The starting design was a 113-residue nanobody directed at a DUF3617 domain-containing protein from Crenobacter. All structures here are models, and every effect on binding is a prediction drawn from them, not a measurement.

Target sequence: MRALIPALFAAALAPAAYAAPTMQPGLWEITTEVTVPGHPGPIPPMRVEQCFTAEQLAKTEHPLPQMQGCTLDDSRRDGDITRWRMHCDNKQGRMSAQGEIRYGPNSYSGGASFTQTVDGKPMTLTHRYQAKRVGVCPKP

Starting nanobody, numbered sequentially rather than by an antibody scheme: QVQLQESGGGLVQAGGSLRLSCAASGNIFILYYVGWYRQAPGKEREFVAAINKDGEATYADSVKGRFTISRDNAKNTVYLQMNSLKPEDTAVYYCASLRYPYWGQGTQVTVSS

The two are predicted to dock like this:
């Protein structure tokens, strides 16, 4: 008389591994607020719509500033947050920039600072970003 | 290659007017968010005015009511209309992209008393 003990396979339900946060493709509305030194009042925000295709997002993990004469010095991802640093050298002179952005599938938020030396003194321009996915990309 | 070019500076009597232009070449989106700054001799650059792509503007208190910032998207150009000019408005005037921080090379404005 042999009692077969059914092996309880605890199927470890692998937790649905939350894929590293990435932007979903689509039409995004991006709001940029700019803070400038020496201005006490608000500067009206800029709102733009931008299409991000799956192909574009596959080539980069996240949108970065597209500026001529720039080199990405560092880009590090910690969970949903990407931190980056770059420097630029062009006809306007030298600029350093850094940013920190929290990415999600349907939104991102964060900021960047851009520092130039103007007349021997640092001048820093600060951006704050808020973006949300608002639909599908328009057809050409 | 993206470049900003100011024009329209010059010598004017107090109470006079000038219109500055900021034209962009290359990427037309550089003018989506534009600021005008000025720098008098021995002073730091100071904010004058800004305009977004929808034509919403803000001004420094020192120029409000006298200066008007505007845009012509078809010409890829931003303007600064300067009226009731004062000697203290004497400076080099710079346009700058605030979306992609690029500076123009500046244009001199001199207001004689």
């Amino acid at each position: 008389m042999r009692a077969l003990i059914p092996a309880l396979f605890a199927a470890a339900l692998a937790p649905a591994a939350y894929a590293a946060p990435t932007m979903q493709p689509g039409l995004w509305e991006i709001t940029t607020e700019v803070t400038v030194p020496g201005h006490p009042g608000p500067i009206p925000p800029m709102r733009v719509e931008q299409c991000f295709t799956a192909e574009q997002l596959a080539k980069t993990e996240h949108p970065l500033p597209q500026m001529q004469g720039c080199t990405l010095d560092d880009s590090r991802r910690d969970g949903d947050i990407t931190r980056w640093r770059m420097h630029c050298d062009n006809k306007q002179g030298r600029m350093s920039a850094q940013g920190e952005i929290r990415y999600g599938p349907n939104s991102y938020s964060g900021g960047a600072s851009f520092t130039q030396t103007v007349d021997g003194k640092p001048m820093t321009l600060t951006h704050r970003y808020q973006a949300k996915r608002v639909g599908v990309c328009p057809k050409p | 290659q993206v470049q900003l070019q100011e024009s329209g500076g010059g010598l004017v009597q107090a109470g006079g007017s000038l219109r500055l232009s900021c034209a962009a070449s290359g990427n037309i989106f550089i003018l989506y968010y534009v600021g005008w700054y000025r720098q008098a001799p021995g002073k730091e650059r100071e904010f004058v005015a800004a305009i977004n792509k929808d034509g919403e503007a803000t001004y420094a208190d020192s120029v409000k009511g006298r200066f008007t910032i505007s845009r012509d998207n078809a010409k890829n150009t931003v303007y600064l209309q300067m009226n009731s000019l004062k000697p203290e408005d004497t400076a080099v005037y710079y346009c700058a992209s605030l979306r992609y921080p690029y500076w123009g090379q500046g244009t001199q404005v001199t207001v004689s008393s």

The nanobody lay across a largely hydrophobic surface of strands and loops. CDR1 and CDR2 met the target's Ile43 to Val48 stretch, while CDR3 reached Met67, Met95, Phe114 and Leu125. The framework also took part, with its Glu44 forming a salt bridge to target Lys121. Each step was compared with the baseline, the best design up to that point.

The first step combined N52G, L98S and R99E. In CDR2, Asn52 had hydrogen-bonded to the backbone of target Pro45. In CDR3, Leu98 had rested on target Val34 and Leu125, with a backbone hydrogen bond to His127, and Arg99 had lain against Met46. The variant was predicted to bind far worse and had no reliable pose. Removing a hydrogen-bonding side chain, shrinking a hydrophobic one and reversing a charge could each have contributed.

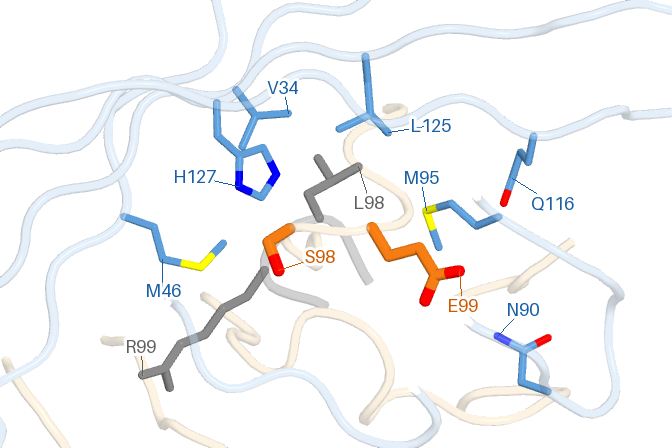
L98S and R99E near target Val34, Met46 and Leu125, with old side chains gray, new ones orange and target residues blue. Each close-up shows one of several predicted models, with close polar atoms joined by dashes; the description keeps to bonds found in a majority of the models.

Next came Y33T, N52S and Y102Q. Besides Asn52, these replaced CDR1's Tyr33, which touched target Val34, Ile43 and Met46 and hydrogen-bonded to the nearby backbone, and CDR3's Tyr102, which met Met67, Gln68 and Gln92. The set was computed to be strongly unfavorable. No convincing placement emerged, perhaps because two rings had given way to smaller polar groups.

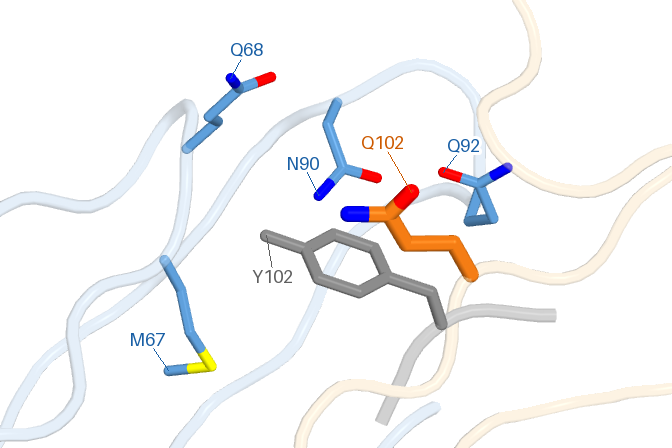
Y102Q laid onto the earlier design's pose, beside target Met67, Gln68 and Gln92.

Y33K alone then changed the tyrosine facing target Val34, Ile43 and Met46. Predicted binding was far worse, and the pose was uncertain. A charged amine probably suited these nonpolar neighbors poorly.

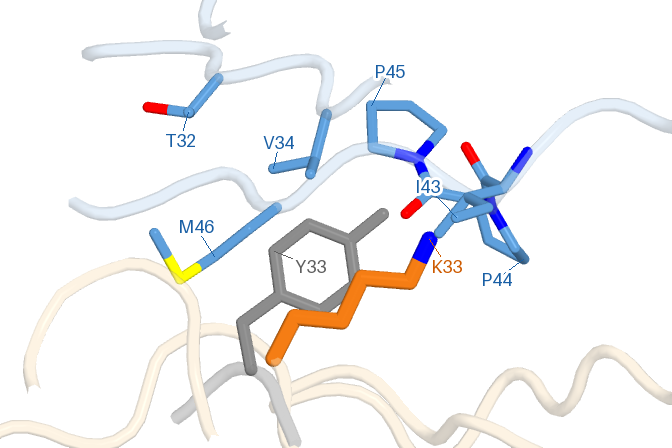
Y33K superimposed on the earlier design's pose, among target Val34, Ile43 and Met46.

Y32F and K53Y followed. CDR1's Tyr32 had lain on target Met46 and Val48, while CDR2's Lys53 had touched Val48 and hydrogen-bonded to the Arg47 backbone. This pair was predicted to bind much worse. Phe32 kept only Val48, and Tyr53 made no lasting contact. The thinner coverage of this strand may have mattered, though neither substitution was isolated.

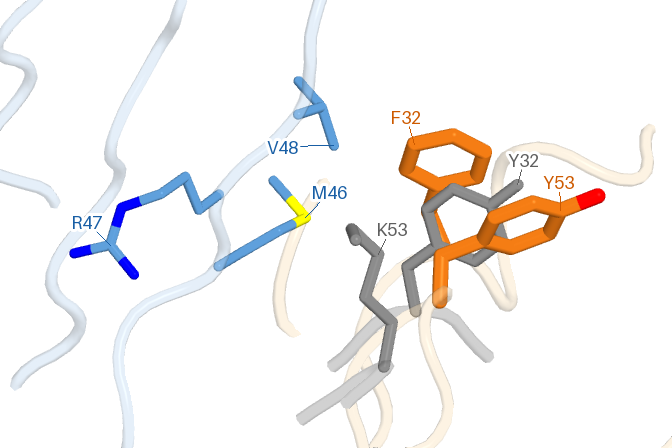
Y32F and K53Y beside target Met46, Arg47 and Val48.

Y32R, K53V and L98I changed the same two residues on the target's Met46 to Val48 strand, plus the leucine over Val34 and Leu125. The result was computed to be highly unfavorable. Without a trustworthy pose, the contacts offered no explanation.

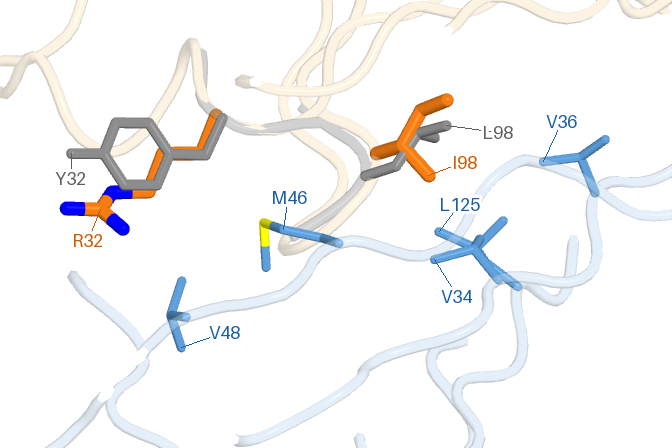
L98I and Y32R with target Val34, Met46, Val48 and Leu125.

L98I was then tried by itself, again replacing the leucine against target Val34 and Leu125. It was predicted to bind far worse, with no dependable pose. Isoleucine is about as hydrophobic as leucine but branches closer to the backbone, so shape was the likely problem. This substitution alone could have accounted for the preceding result.

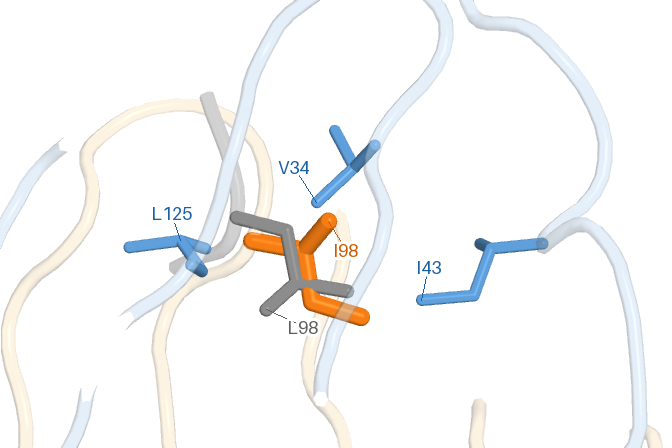
L98I near target Val34, Ile43 and Leu125.

Another step paired Y32W, at the tyrosine on target Met46 and Val48, with T58M, at a CDR2 threonine on Ile43 and Pro44. Binding was predicted to be worse. Trp32 kept both partners and Met58 additionally reached target His39, but Lys53 lost its hydrogen bond to Arg47. The extra bulk may have shifted the loops, although the contacts did not clearly explain the decline.

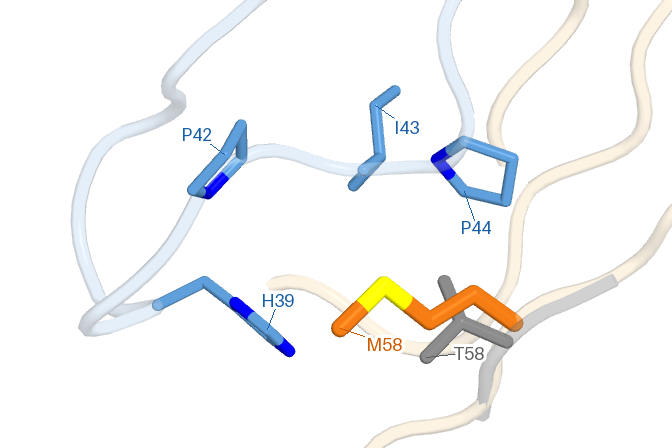
T58M beside target His39, Ile43 and Pro44.

Y33L, K53N and R99F together replaced the tyrosine on target Val34, Ile43 and Met46, the lysine at Arg47 and Val48, and the arginine on Met46. The combination was computed to be very unfavorable. It could not be placed with confidence, and no single substitution could be blamed.

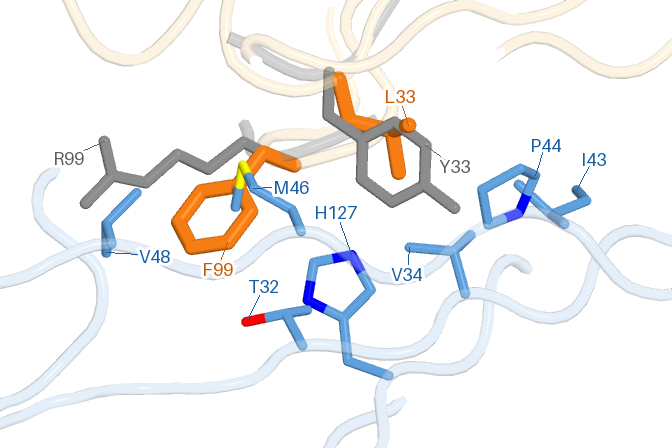
Y33L and R99F laid onto the earlier design's pose, near target Val34, Ile43 and Met46.

T58S and Y100N altered the threonine on target Ile43 and Pro44 and a CDR3 tyrosine on Met67. Predicted binding was essentially unchanged. Ser58 kept both partners and hydrogen-bonded to target His39, while Asn100 only grazed Gln66. Elsewhere, the nanobody's Gly104 gained a backbone hydrogen bond to Gln92 and its Pro101 lost Leu125. Gains and losses may have canceled, and the starting design remained the baseline.

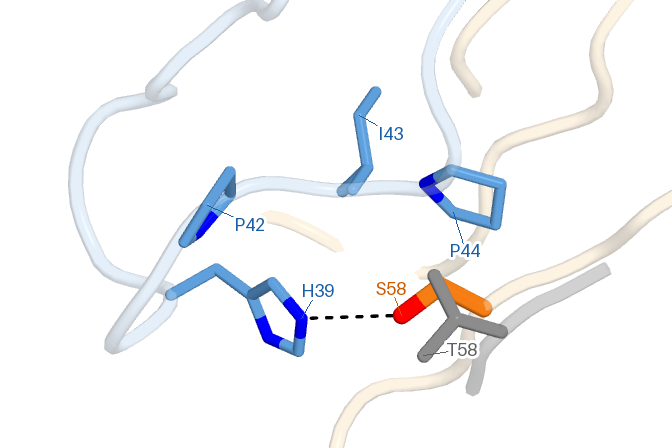
T58S with target His39, Pro42, Ile43 and Pro44.

Y33I, N52D and K53W changed three residues that all hydrogen-bonded to the target backbone between Ile43 and Arg47. The variant was predicted to bind far worse and lacked a credible pose. Disturbing those bonds together was one plausible cause.

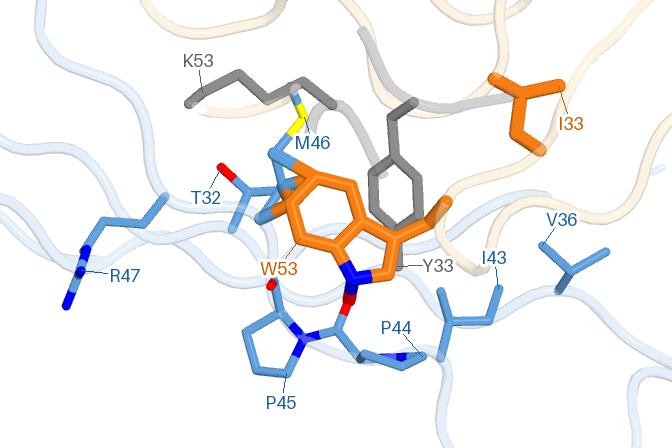
Y33I and K53W along target Ile43 to Arg47.

E56D shortened a CDR2 glutamate that leaned on target Pro44. The substitution was computed to be favorable and entered the baseline. Asp56 still touched Pro44, while the nanobody's Tyr33 gained hydrogen bonds to the backbone of target Thr32 and Met46, and its Tyr37 gained one to the Pro37 backbone. Lys53 lost its bond to Arg47. The shorter side chain may have let the interface settle differently at no change in charge.

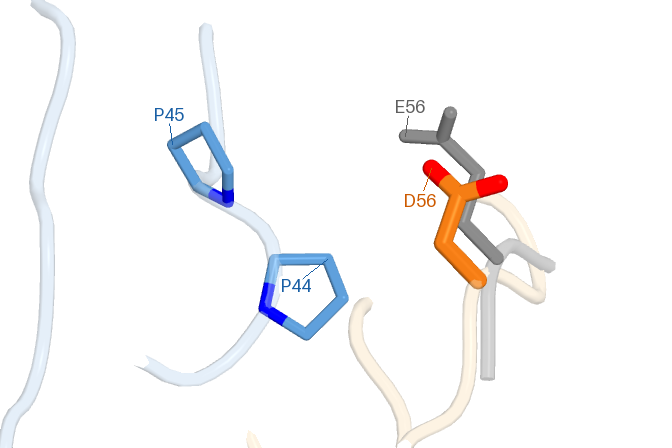
E56D beside target Pro44 and Pro45.

T58S then returned alongside L98F. In the new baseline, Thr58 touched target His39, Ile43 and Pro44, and Leu98 lay on Val36 and Leu125. The pair was predicted to bind better, and both were carried forward. Ser58 preserved the threonine's hydrogen bond to His39. Phe98 kept the leucine's contacts and extended to Ile43, although Tyr33 lost its newly gained bonds. A flat ring without isoleucine's early branch may have filled this hydrophobic space well, but its contribution was not isolated.

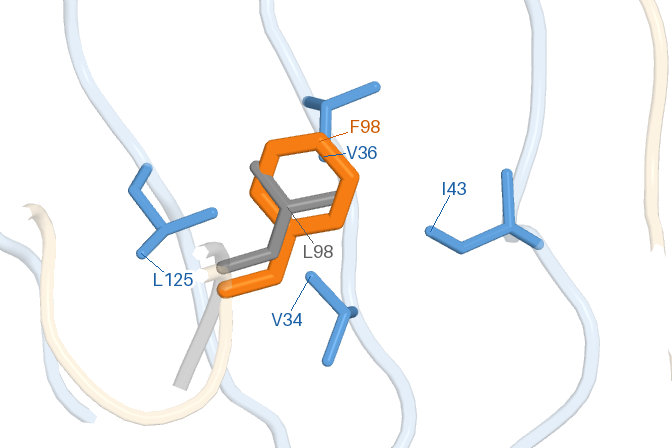
L98F among target Val34, Val36, Ile43 and Leu125.

N27T, Y33F and S97H came next. CDR1's Asn27 had no stable target contact, Tyr33 spanned Val34 and Ile43 to Met46 with a hydrogen bond to the Pro44 backbone, and CDR3's Ser97 just brushed Leu125. The trio was computed to be strongly unfavorable. Phe33 stayed in its patch without the hydrogen bond, while Thr27 and His97 made no persistent contact. The nanobody's Tyr32, Arg99 and Tyr102 each lost an interaction, suggesting a wider rearrangement that new contacts elsewhere did not offset.

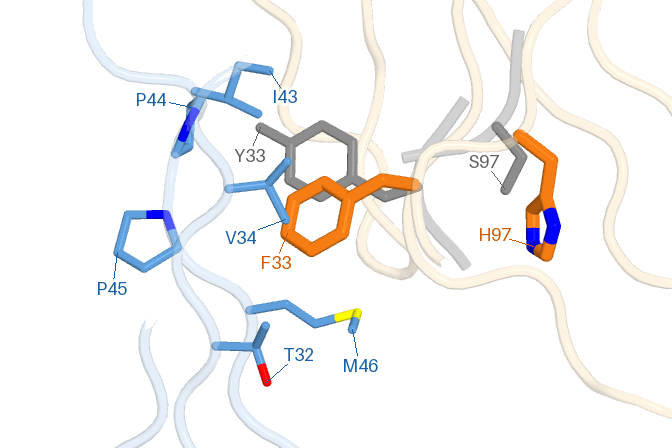
Y33F and S97H with target Val34 and Ile43 to Met46.

Y33L and K53N were then revisited, this time with P101F. Tyr33 held the contacts just described, Lys53 touched only target Val48, and CDR3's Pro101 sat on Met95, Phe114 and Leu125. This design was predicted to bind better and became the baseline. Leu33 retained Val34, Ile43 and Met46, and Asn53 had no regular partner. Phe101 kept the proline's neighbors, added Pro37, Gln116, Met123 and Thr124, and formed a backbone hydrogen bond to Gln116. Unlike proline, phenylalanine offers both a large ring and a backbone NH, making it a plausible, unproven source of the gain. Y33L and K53N had appeared in a rejected design, so their setting evidently mattered.

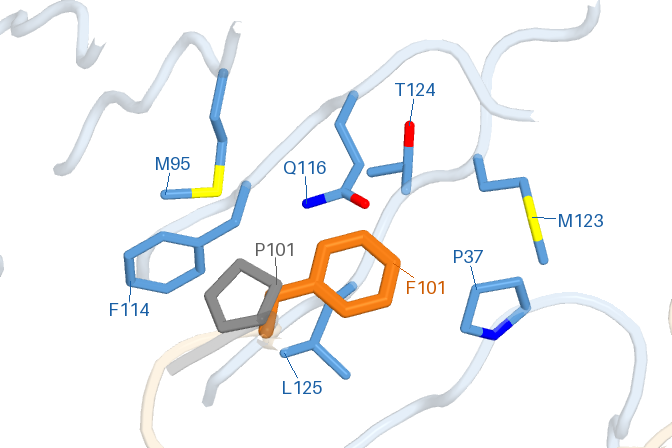
P101F among target Pro37, Met95, Phe114, Gln116, Met123 and Leu125.

F101D replaced the ring lying among target Met95, Phe114, Met123 and Leu125. Binding was predicted to be far worse, and no reliable pose remained. A small, charged carboxylate probably could neither fill this hydrophobic site nor tolerate burial in it.

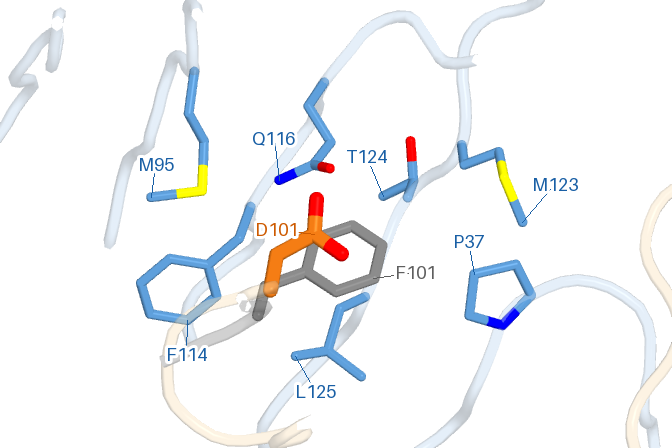
F101D laid onto the earlier design's pose, near target Met95, Phe114, Met123 and Leu125.

The best design overall carried Y33L, K53N, E56D, T58S, L98F and P101F. It had a confidently modeled interface and was predicted to bind far better than the start.

Final sequence: QVQLQESGGGLVQAGGSLRLSCAASGNIFILYLVGWYRQAPGKEREFVAAINNDGDASYADSVKGRFTISRDNAKNTVYLQMNSLKPEDTAVYYCASFRYFYWGQGTQVTVSS

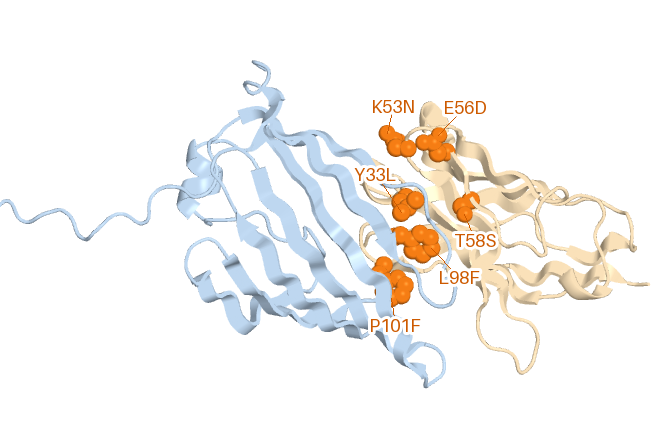
The whole final complex, with the target pale blue, the nanobody pale orange and side chains that differ from the start as orange spheres.

For this target, the predictions favored hydrophobic side chains of suitable shape: phenylalanine at nanobody position 101 against target Met95, Phe114, Met123 and Leu125, phenylalanine at 98 over Val36 and Leu125, and tyrosine or, in the right setting, leucine at 33 against Val34, Ile43 and Met46. Beside the target's Pro42 to Pro45 loop, they favored short polar residues, namely Asp56, Ser58 and the retained Asn52. Tyr32 stayed on Met46 and Val48, and the framework's Gln39, Glu44 and Trp103 kept their polar links to target Asp119, Lys121 and Gln116. The clearest choices to avoid, each predicted to bind far worse on its own, were lysine at 33, isoleucine at 98 and aspartate at 101.